# Side-chain choices in a minibinder for a GIN domain

The surface this binder covers is made mostly of β-strands and their adjoining loops, where exposed backbone lies among polar, aliphatic and aromatic side chains. It belongs to the auto-transporter adhesin head GIN domain-containing protein from *Sphingobacterium*, and the sequence shown may be one domain of that protein.

Target sequence: MKLFSVFLFFIALQSCTVQRIGKKEKGSLYINTSIPAHSSLAISTEDASPFSIETKKSSTGRLKILNESEEIEMEKDKTFTLNVNQKGNIVFLNQSDQGTNIQLRVYNHTSKIIQKTNLIH

Starting minibinder, 68 residues: NKEKPKIVIKISVKYKGGDDEGMKKVSKVKDIAIKILEENGFDVLSSTLALYDNSDTAYLILIIEEKN

Predicted complex (target, then binder):
């Protein structure tokens, strides 16, 4: 059978991107992503419903988690398990000069996951 | 220096399996895509690989900009 996968390419010129990823399904959504220097990554649900996230930073760059008015400094190779209840939105903030990589497992969500990357020059 | 435009590339890939090996296989495609882009005049600023553990679909999202 020929593989006829529809690839949809979106090319946009902007400093902020919003991407909808993952379907509204049971199970875990696994995300491996990089957060550039002086940038932030927001993970949210489309309808602002609660969800859970398990996350780990594998690089030495500084990265903060902003969740429910708390700031948490991530430690390299330490796994953080968090519930995101307030407005269904969690932010990973990179204020450093180094890009960093994180791993996420998103679960208990009931709507599509939105990834928003704010690139700050 | 002038601010360079940022380009977003989003790719949906269907593949067999939605297990941990699926993540590894799609990650190889990501690595190849990054290599090609960087060899052809782009810097890859951010790469995201996302998939559900019970899905046949993975998402690759790249944010890139042209090299000087």
């Amino acid at each position: 059978m020929k593989l006829f996968s529809v690839f949809l390419f979106f090319i946009a010129l902007q400093s902020c991107t919003v991407q909808r990823i993952g379907k509204k399904e049971k199970g875990s959504l696994y995300i491996n992503t990089s957060i550039p220097a002086h940038s932030s990554l927001a993970i949210s649900t489309e309808d602002a419903s609660p969800f859970s996230i398990e996350t780990k930073k594998s690089s030495t760059g500084r990265l903060k988690i902003l969740n429910e008015s708390e700031e948490i400094e991530m430690e390299k190779d330490k796994t953080f398990t968090l519930n995101v209840n307030q407005k269904g939105n969690i932010v990973f903030l990179n204020q450093s000069d180094q890009g960093t990589n994180i791993q996420l497992r998103v679960y208990n969500h009931t709507s599509k996951i939105i990834q928003k990357t704010n690139l700050i020059h | 220096n002038k601010e360079k435009p940022k380009i977003v590339i989003k790719i949906s890939v269907k593949y067999k399996g939605g297990d941990d090996e699926g993540m590894k296989k799609v990650s190889k495609v990501k690595d190849i895509a990054i290599k090609i882009l960087e060899e052809n005049g782009f810097d890859v600023l951010s790469s995201t690989l996302a998939l559900y553990d019970n899905s046949d679909t993975a998402y690759l999202i790249l944010i890139i900009e042209e090299k000087n």

Every structure described here, and every gain, loss or neutral effect, is computed rather than measured.

In the starting model, the binder's second strand pairs with the target backbone at Tyr30, Asn32 and Ser34. Its first strand reaches target Ile11, Thr17 and Arg20, and its third rests against target Gln19, Ile21, Thr117 and Leu119. Each variant carries one substitution in the binder and is compared with the reference, meaning the best design up to that point.

## The paired strand and the amino terminus

Leu49Trp enlarges a second-strand residue whose backbone hydrogen-bonds to that of target Asn32. The substitution is predicted to be neutral, and the reference stays as it is. Tryptophan keeps the bond and also lies against Asn32, so an added contact need not bring an advantage.

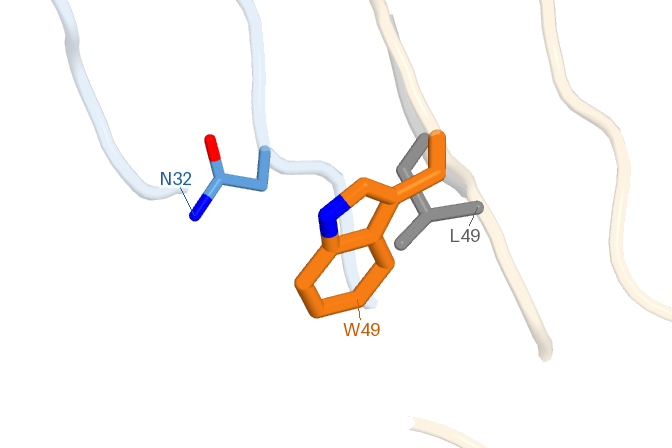
Leu49Trp beside target Asn32, with the old side chain in gray, the new one in orange and the target in blue. Each close-up shows one of several predicted models, with close polar atoms joined by dashes; the text goes by what most predictions agree on, which may be fewer bonds.

Tyr52Leu replaces a ring at the end of the same strand. The tyrosine contacts target Gly22, Lys23, Ser28 and Leu29, and hydrogen-bonds to target His109 and the Lys23 backbone. Predicted affinity is lower, so tyrosine stays. The variant cannot be placed reliably on the target, but a plausible cause is that leucine's side chain offers nothing to these polar partners.

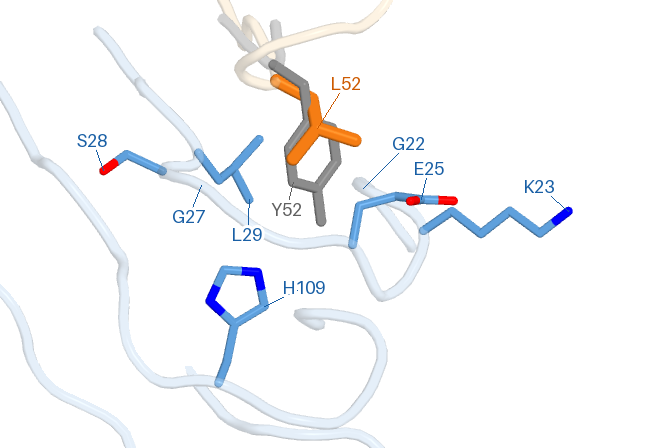
Tyr52Leu among target Gly22, Lys23, Ser28, Leu29 and His109.

Asn1His alters the binder's first residue, which has no lasting contact with the target. Predicted affinity is essentially unchanged, and the substitution is not kept. Histidine finds no partner either, as expected of a terminus outside the interface.

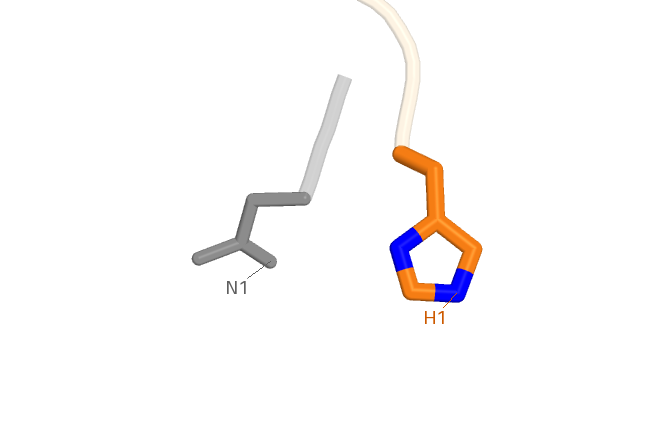
Asn1His, with no target residue near enough to be drawn.

Tyr52Asp puts a short, acidic side chain in place of the ring that reaches target Lys23 and His109. The modelled interaction is about as strong as before, and the reference retains tyrosine. Aspartate still touches target Gly22 and Leu29 and bonds to the Lys23 backbone, although the His109 bond is gone and binder Asp53 no longer rests against target Ser28. Set beside the leucine result, this suggests that hydrogen bonding to the target loop matters more here than hydrophobic bulk.

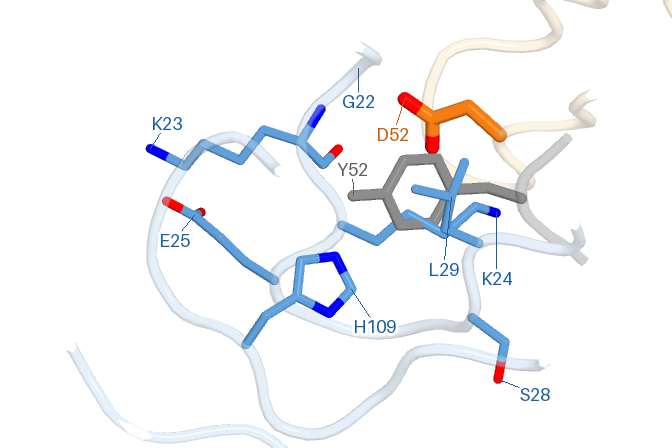
Tyr52Asp with target Gly22, Lys23, Ser28, Leu29 and His109.

Ser47Asn changes a second-strand residue that bonds through its backbone to target Thr33 and Ser34. The predicted effect is neutral, leaving serine in place. Asparagine makes the same bonds, probably because main-chain pairing is indifferent to this modest change of side chain.

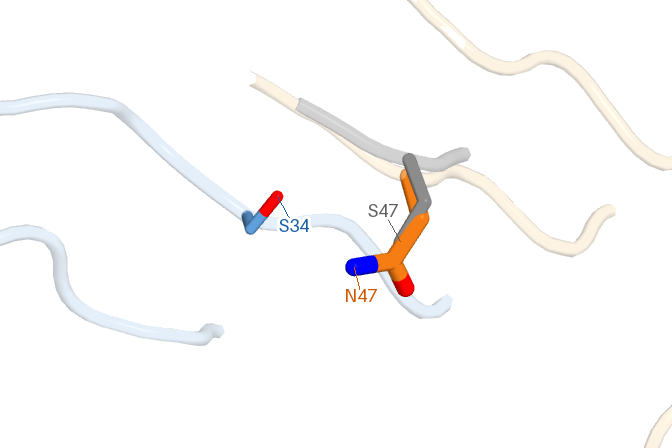
Ser47Asn next to target Ser34.

## Across the binder's sheet

Ile9Leu moves the branch point of a first-strand side chain that only grazes target Phe9. Predicted affinity holds level, and isoleucine is retained. Leucine settles against target Phe10, an exchange of hydrophobic neighbors that appears to be worth little.

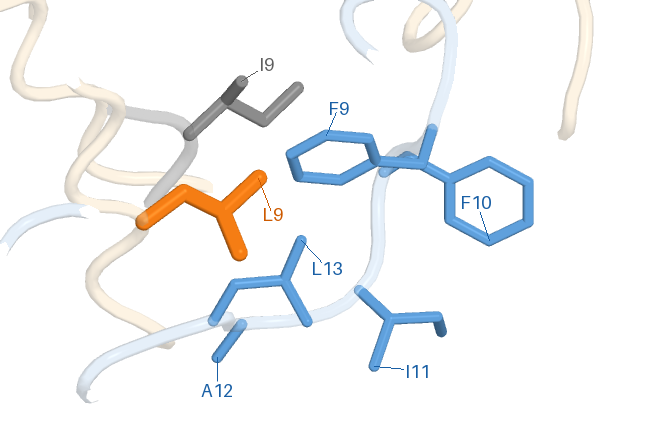
Ile9Leu alongside target residues Phe9 through Leu13.

Ile7Val shortens another first-strand side chain, which lies against target Ile11. This substitution is predicted to be neutral and is not carried forward. Valine makes only glancing contact with target Phe10 and Ile11, suggesting that close packing against Ile11 is dispensable.

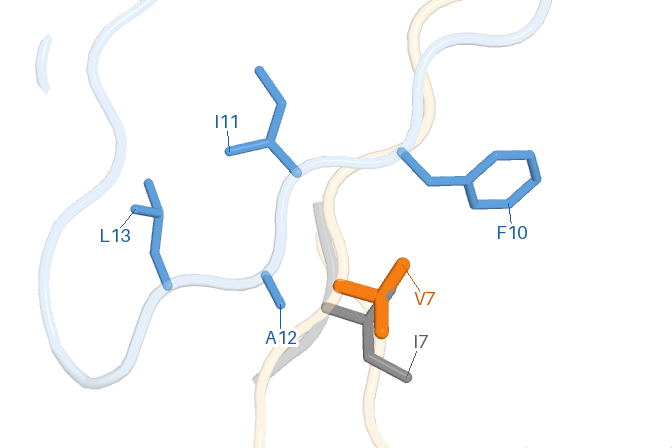
Ile7Val near target Phe10, Ile11, Ala12 and Leu13.

Ala50Ser adds a hydroxyl to a second-strand residue in light contact with target Ile21, Leu29, Tyr30 and Ile31. The modelled interaction gets weaker, so alanine remains. No dependable binding geometry emerges for the variant. The surroundings are largely hydrophobic, however, and a hydroxyl buried there would probably give up water without gaining a hydrogen-bond partner.

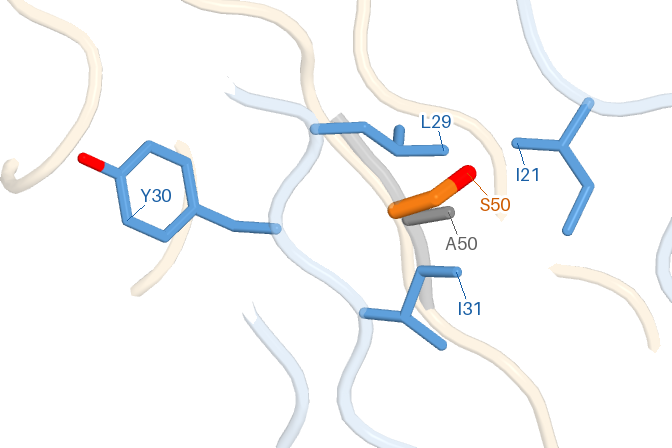
Ala50Ser facing target Ile21, Leu29, Tyr30 and Ile31.

Ser46Gln lengthens a residue early in the second strand, where serine touches target Pro36 and bonds to the backbone of target Ser34. Predicted affinity is higher, and this variant becomes the reference. Glutamine preserves the Ser34 bond, adds hydrogen bonds to target Thr33 and Thr117, and lies against Thr117, while binder Val8 loses its packing with target Thr17. The likely advantage is reach, since the longer side chain carries an amide across to another target strand.

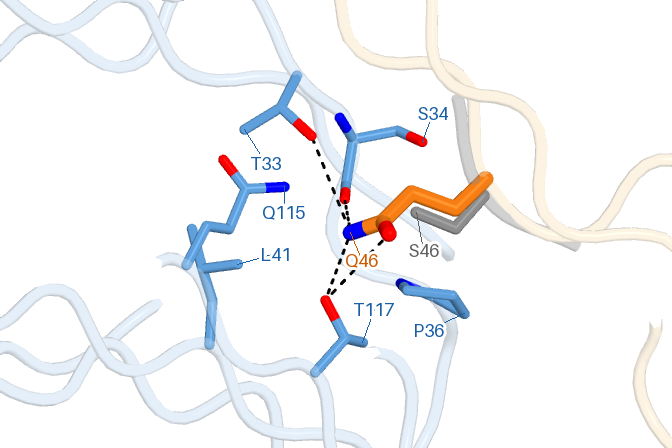
Ser46Gln with target Thr33, Ser34, Pro36 and Thr117.

Ser12Ala removes a hydroxyl from a first-strand position that has no regular target partner. The substitution is predicted to be deleterious and is dropped. Alanine also stays clear of the target, so the contacts do not explain the loss.

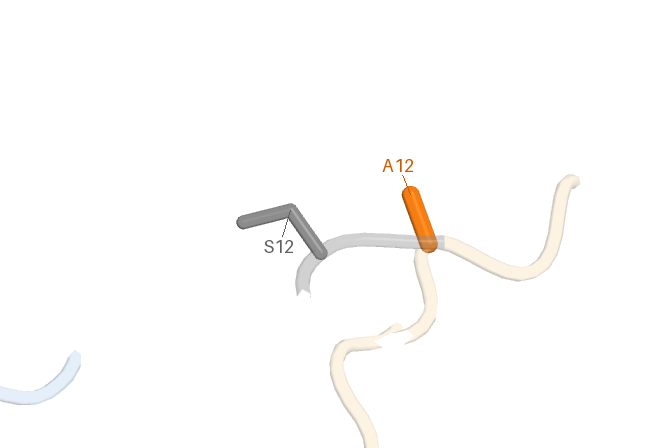
Ser12Ala, with no target residue within drawing range.

Thr48Tyr introduces a large ring into the second strand, where threonine nestles against target Thr33 and hydrogen-bonds to it and to target Gln115. The modelled interaction gets much weaker, and threonine is kept. The variant's position on the target is uncertain. Tyrosine is probably too long to reproduce threonine's bonds, and its bulk may push the paired strands apart.

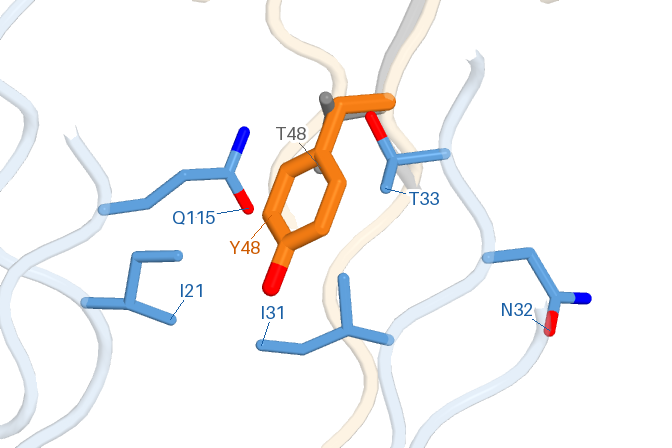
Thr48Tyr laid onto the reference pose, with target Ile21, Ile31, Asn32, Thr33 and Gln115.

## The helix and the first and third strands

Ser27Glu places a negative charge on the binder's helix, at a site with no persistent target contact. Predicted affinity is about the same, and the reference is unchanged. Glutamate does not engage the target either, which probably accounts for the lack of effect.

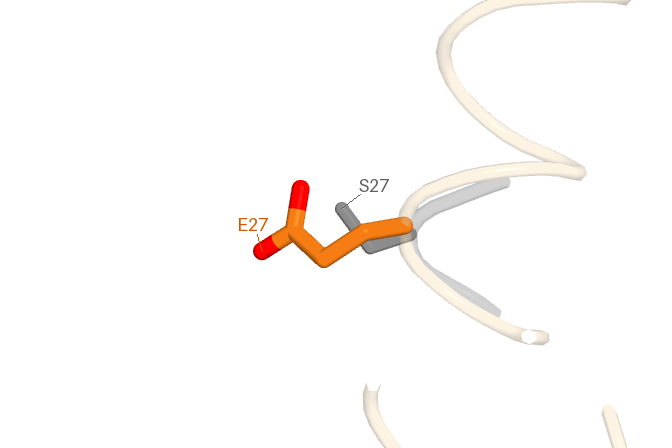
Ser27Glu, with no target residue close enough to appear.

Ile7Met substitutes a flexible, unbranched chain for the first-strand isoleucine, which in the current reference contacts target Ala12. Predicted affinity is lower, so the variant is set aside. Methionine holds no stable contact, and the binder shifts on the target. Given that valine was tolerated in the earlier reference, the position may prefer a compact, β-branched residue, a shape well suited to strands.

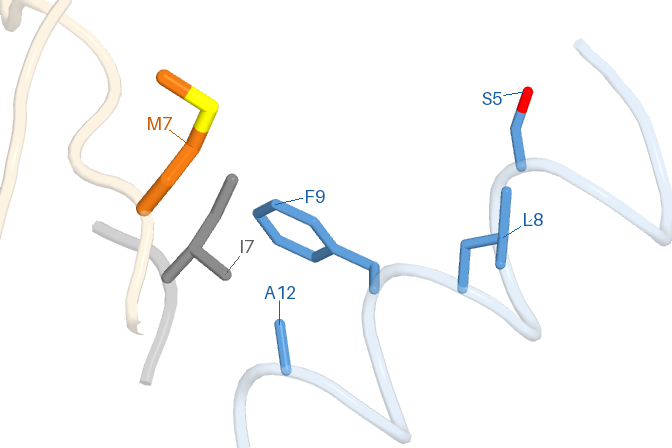
Ile7Met with target Ser5, Leu8, Phe9 and Ala12.

Ile61His brings a polar ring to the third strand, where isoleucine leans on target Gln19. The change is predicted to be neutral and is not adopted. Histidine hydrogen-bonds to Gln19 and contacts both it and target Ile21, while binder Asn54 gains a bond to the backbone of target Lys26. The cost of stripping water from histidine may cancel these additions.

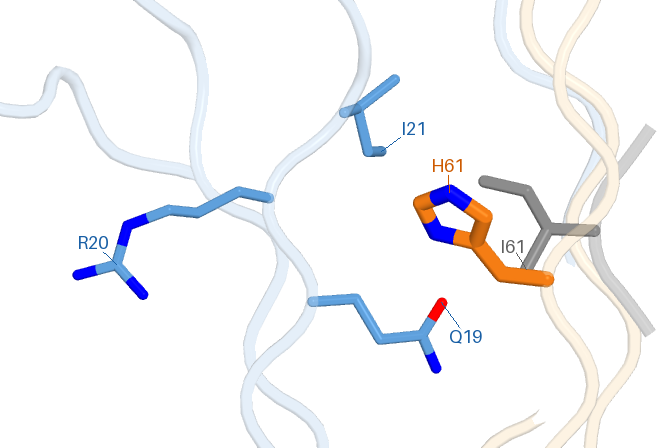
Ile61His beside target Gln19, Arg20 and Ile21.

Ile7Phe exchanges the isoleucine next to target Ala12 for an aromatic residue. The modelled interaction weakens, and isoleucine stays. Despite its size, phenylalanine makes no sustained target contact. Like methionine, it is longer than isoleucine and lacks β-branching, supporting the inference that shape counts for more here than hydrophobicity alone.

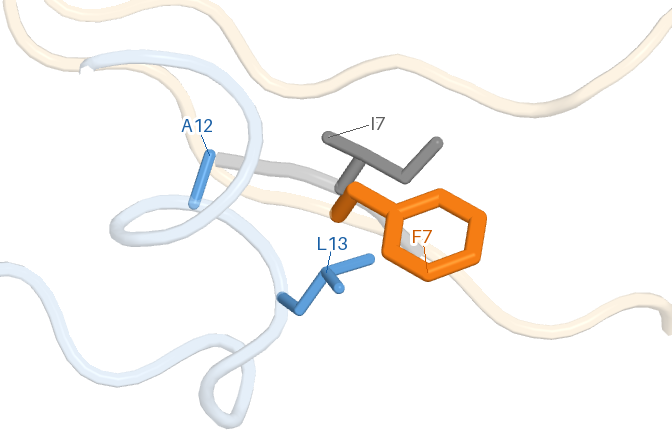
Ile7Phe near target Ala12 and Leu13, with the reference binder laid onto the variant's pose.

Val8Gln puts an amide at a first-strand position that now only brushes target Ala12, Thr17 and Gln19. There is no appreciable change in predicted affinity, and valine is retained. Glutamine touches target Leu13 and pairs its backbone with target Ile11. Valine makes that same backbone bond in the starting design, so the bond does not require glutamine.

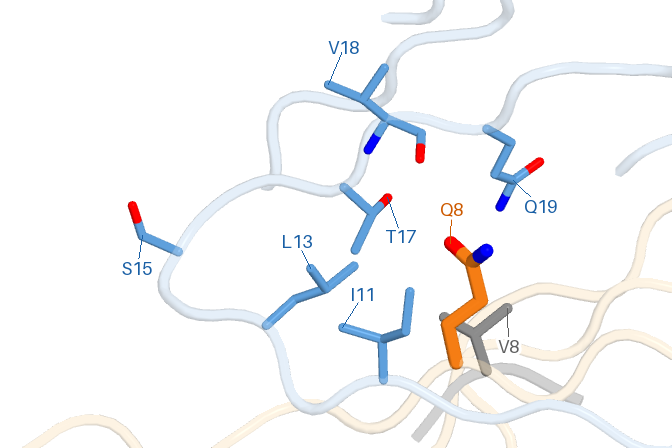
Val8Gln with target Ile11, Leu13, Thr17 and Gln19.

Pro5Leu frees the backbone in the loop before the first strand, where proline has marginal contact with target Leu13. The predicted effect is neutral, so proline remains. Leucine has no consistent partner, although binder Tyr52 gains a bond to the backbone of target Lys24. Proline's light contact appears to contribute little.

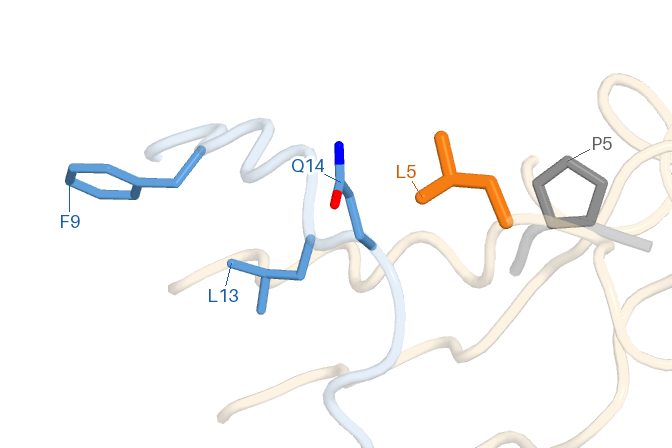
Pro5Leu near target Phe9, Leu13 and Gln14.

## Along the target strand from Tyr30 to Ser34

Asp19Val swaps a charged helix residue, which has no stable target contact, for a small hydrophobic one. Predicted affinity is much higher, and the variant, which also carries Ser46Gln, becomes the reference. Valine sits against target Tyr30, and binder Met23, a helical turn away, now meets target Tyr30, Ile31 and Asn32. Removing a carboxylate that is costly to bury probably lets the helix settle onto the target, adding a hydrophobic patch beside the paired strands.

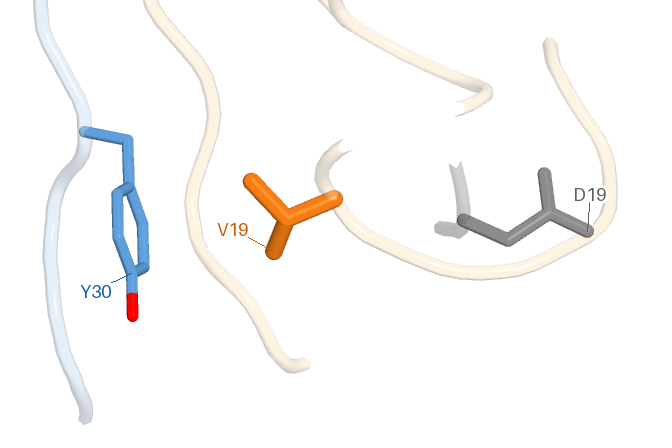
Asp19Val beside target Tyr30, with the preceding binder laid onto the variant's pose.

Ser47Trp installs an indole ring where serine bonds through its backbone to target Thr33 and Ser34. The substitution is predicted to be beneficial and is carried forward. Those backbone bonds persist, and tryptophan spreads over target Asn32, Thr33, Ser34 and Asn101, although binder Gln46 loses its bond to Thr33. Asparagine added no packing here in an earlier reference, so the gain plausibly comes from the ring's broad surface.

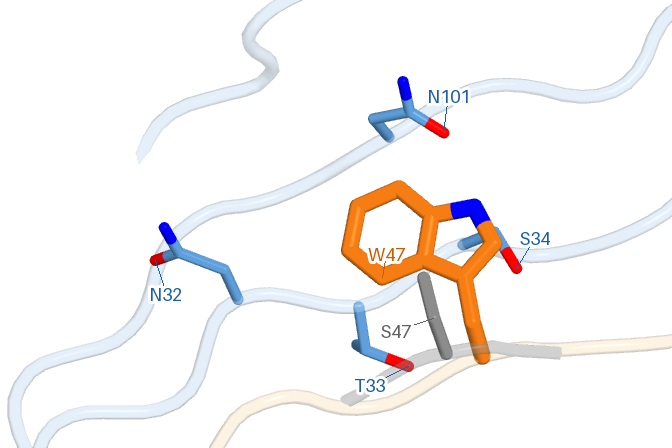
Ser47Trp with target Asn32, Thr33, Ser34 and Asn101.

## The interface as a whole

The best design overall is Asp19Val/Ser46Gln/Ser47Trp. Its predicted affinity is much higher than that of the starting design, and its interface is modelled with confidence.

Final sequence: NKEKPKIVIKISVKYKGGVDEGMKKVSKVKDIAIKILEENGFDVLQWTLALYDNSDTAYLILIIEEKN

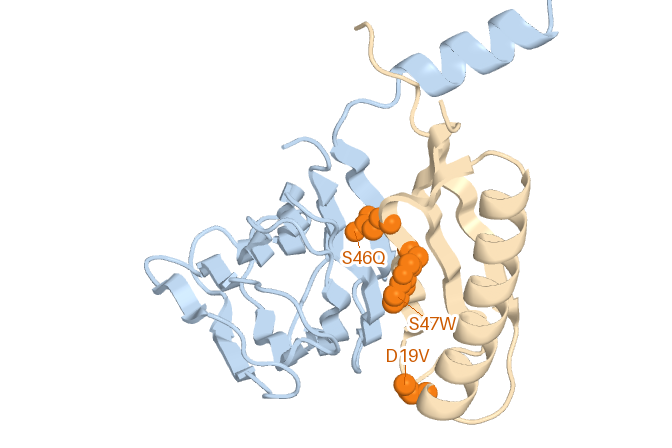
The final complex, with the target in pale blue, the binder in pale orange and the side chains of Asp19Val/Ser46Gln/Ser47Trp as orange spheres.

The predictions favor a binder that pairs its backbone, at positions 47, 49, 51 and 53, with target Ser34, Asn32, Tyr30 and Ser28. The binder side chains along this strand each have their own preference. Position 46 suits a long polar residue that reaches target Thr117, while 47 suits a broad aromatic ring. Position 48 favors a small hydrogen-bonding residue facing target Thr33 and Gln115, and 50 a small nonpolar one. At 52, either tyrosine or aspartate can bond to the target's Lys23 backbone. On the binder's helix, hydrophobic residues at 19 and 23 cover target Tyr30 and its neighbors, the region of the largest predicted gain.

The same predictions argue against a bulky ring at binder position 48, a hydroxyl at 50, leucine at 52 and aspartate at 19. They favor isoleucine or valine over longer side chains at 7, and serine over alanine at 12, although no target contact explains that last preference.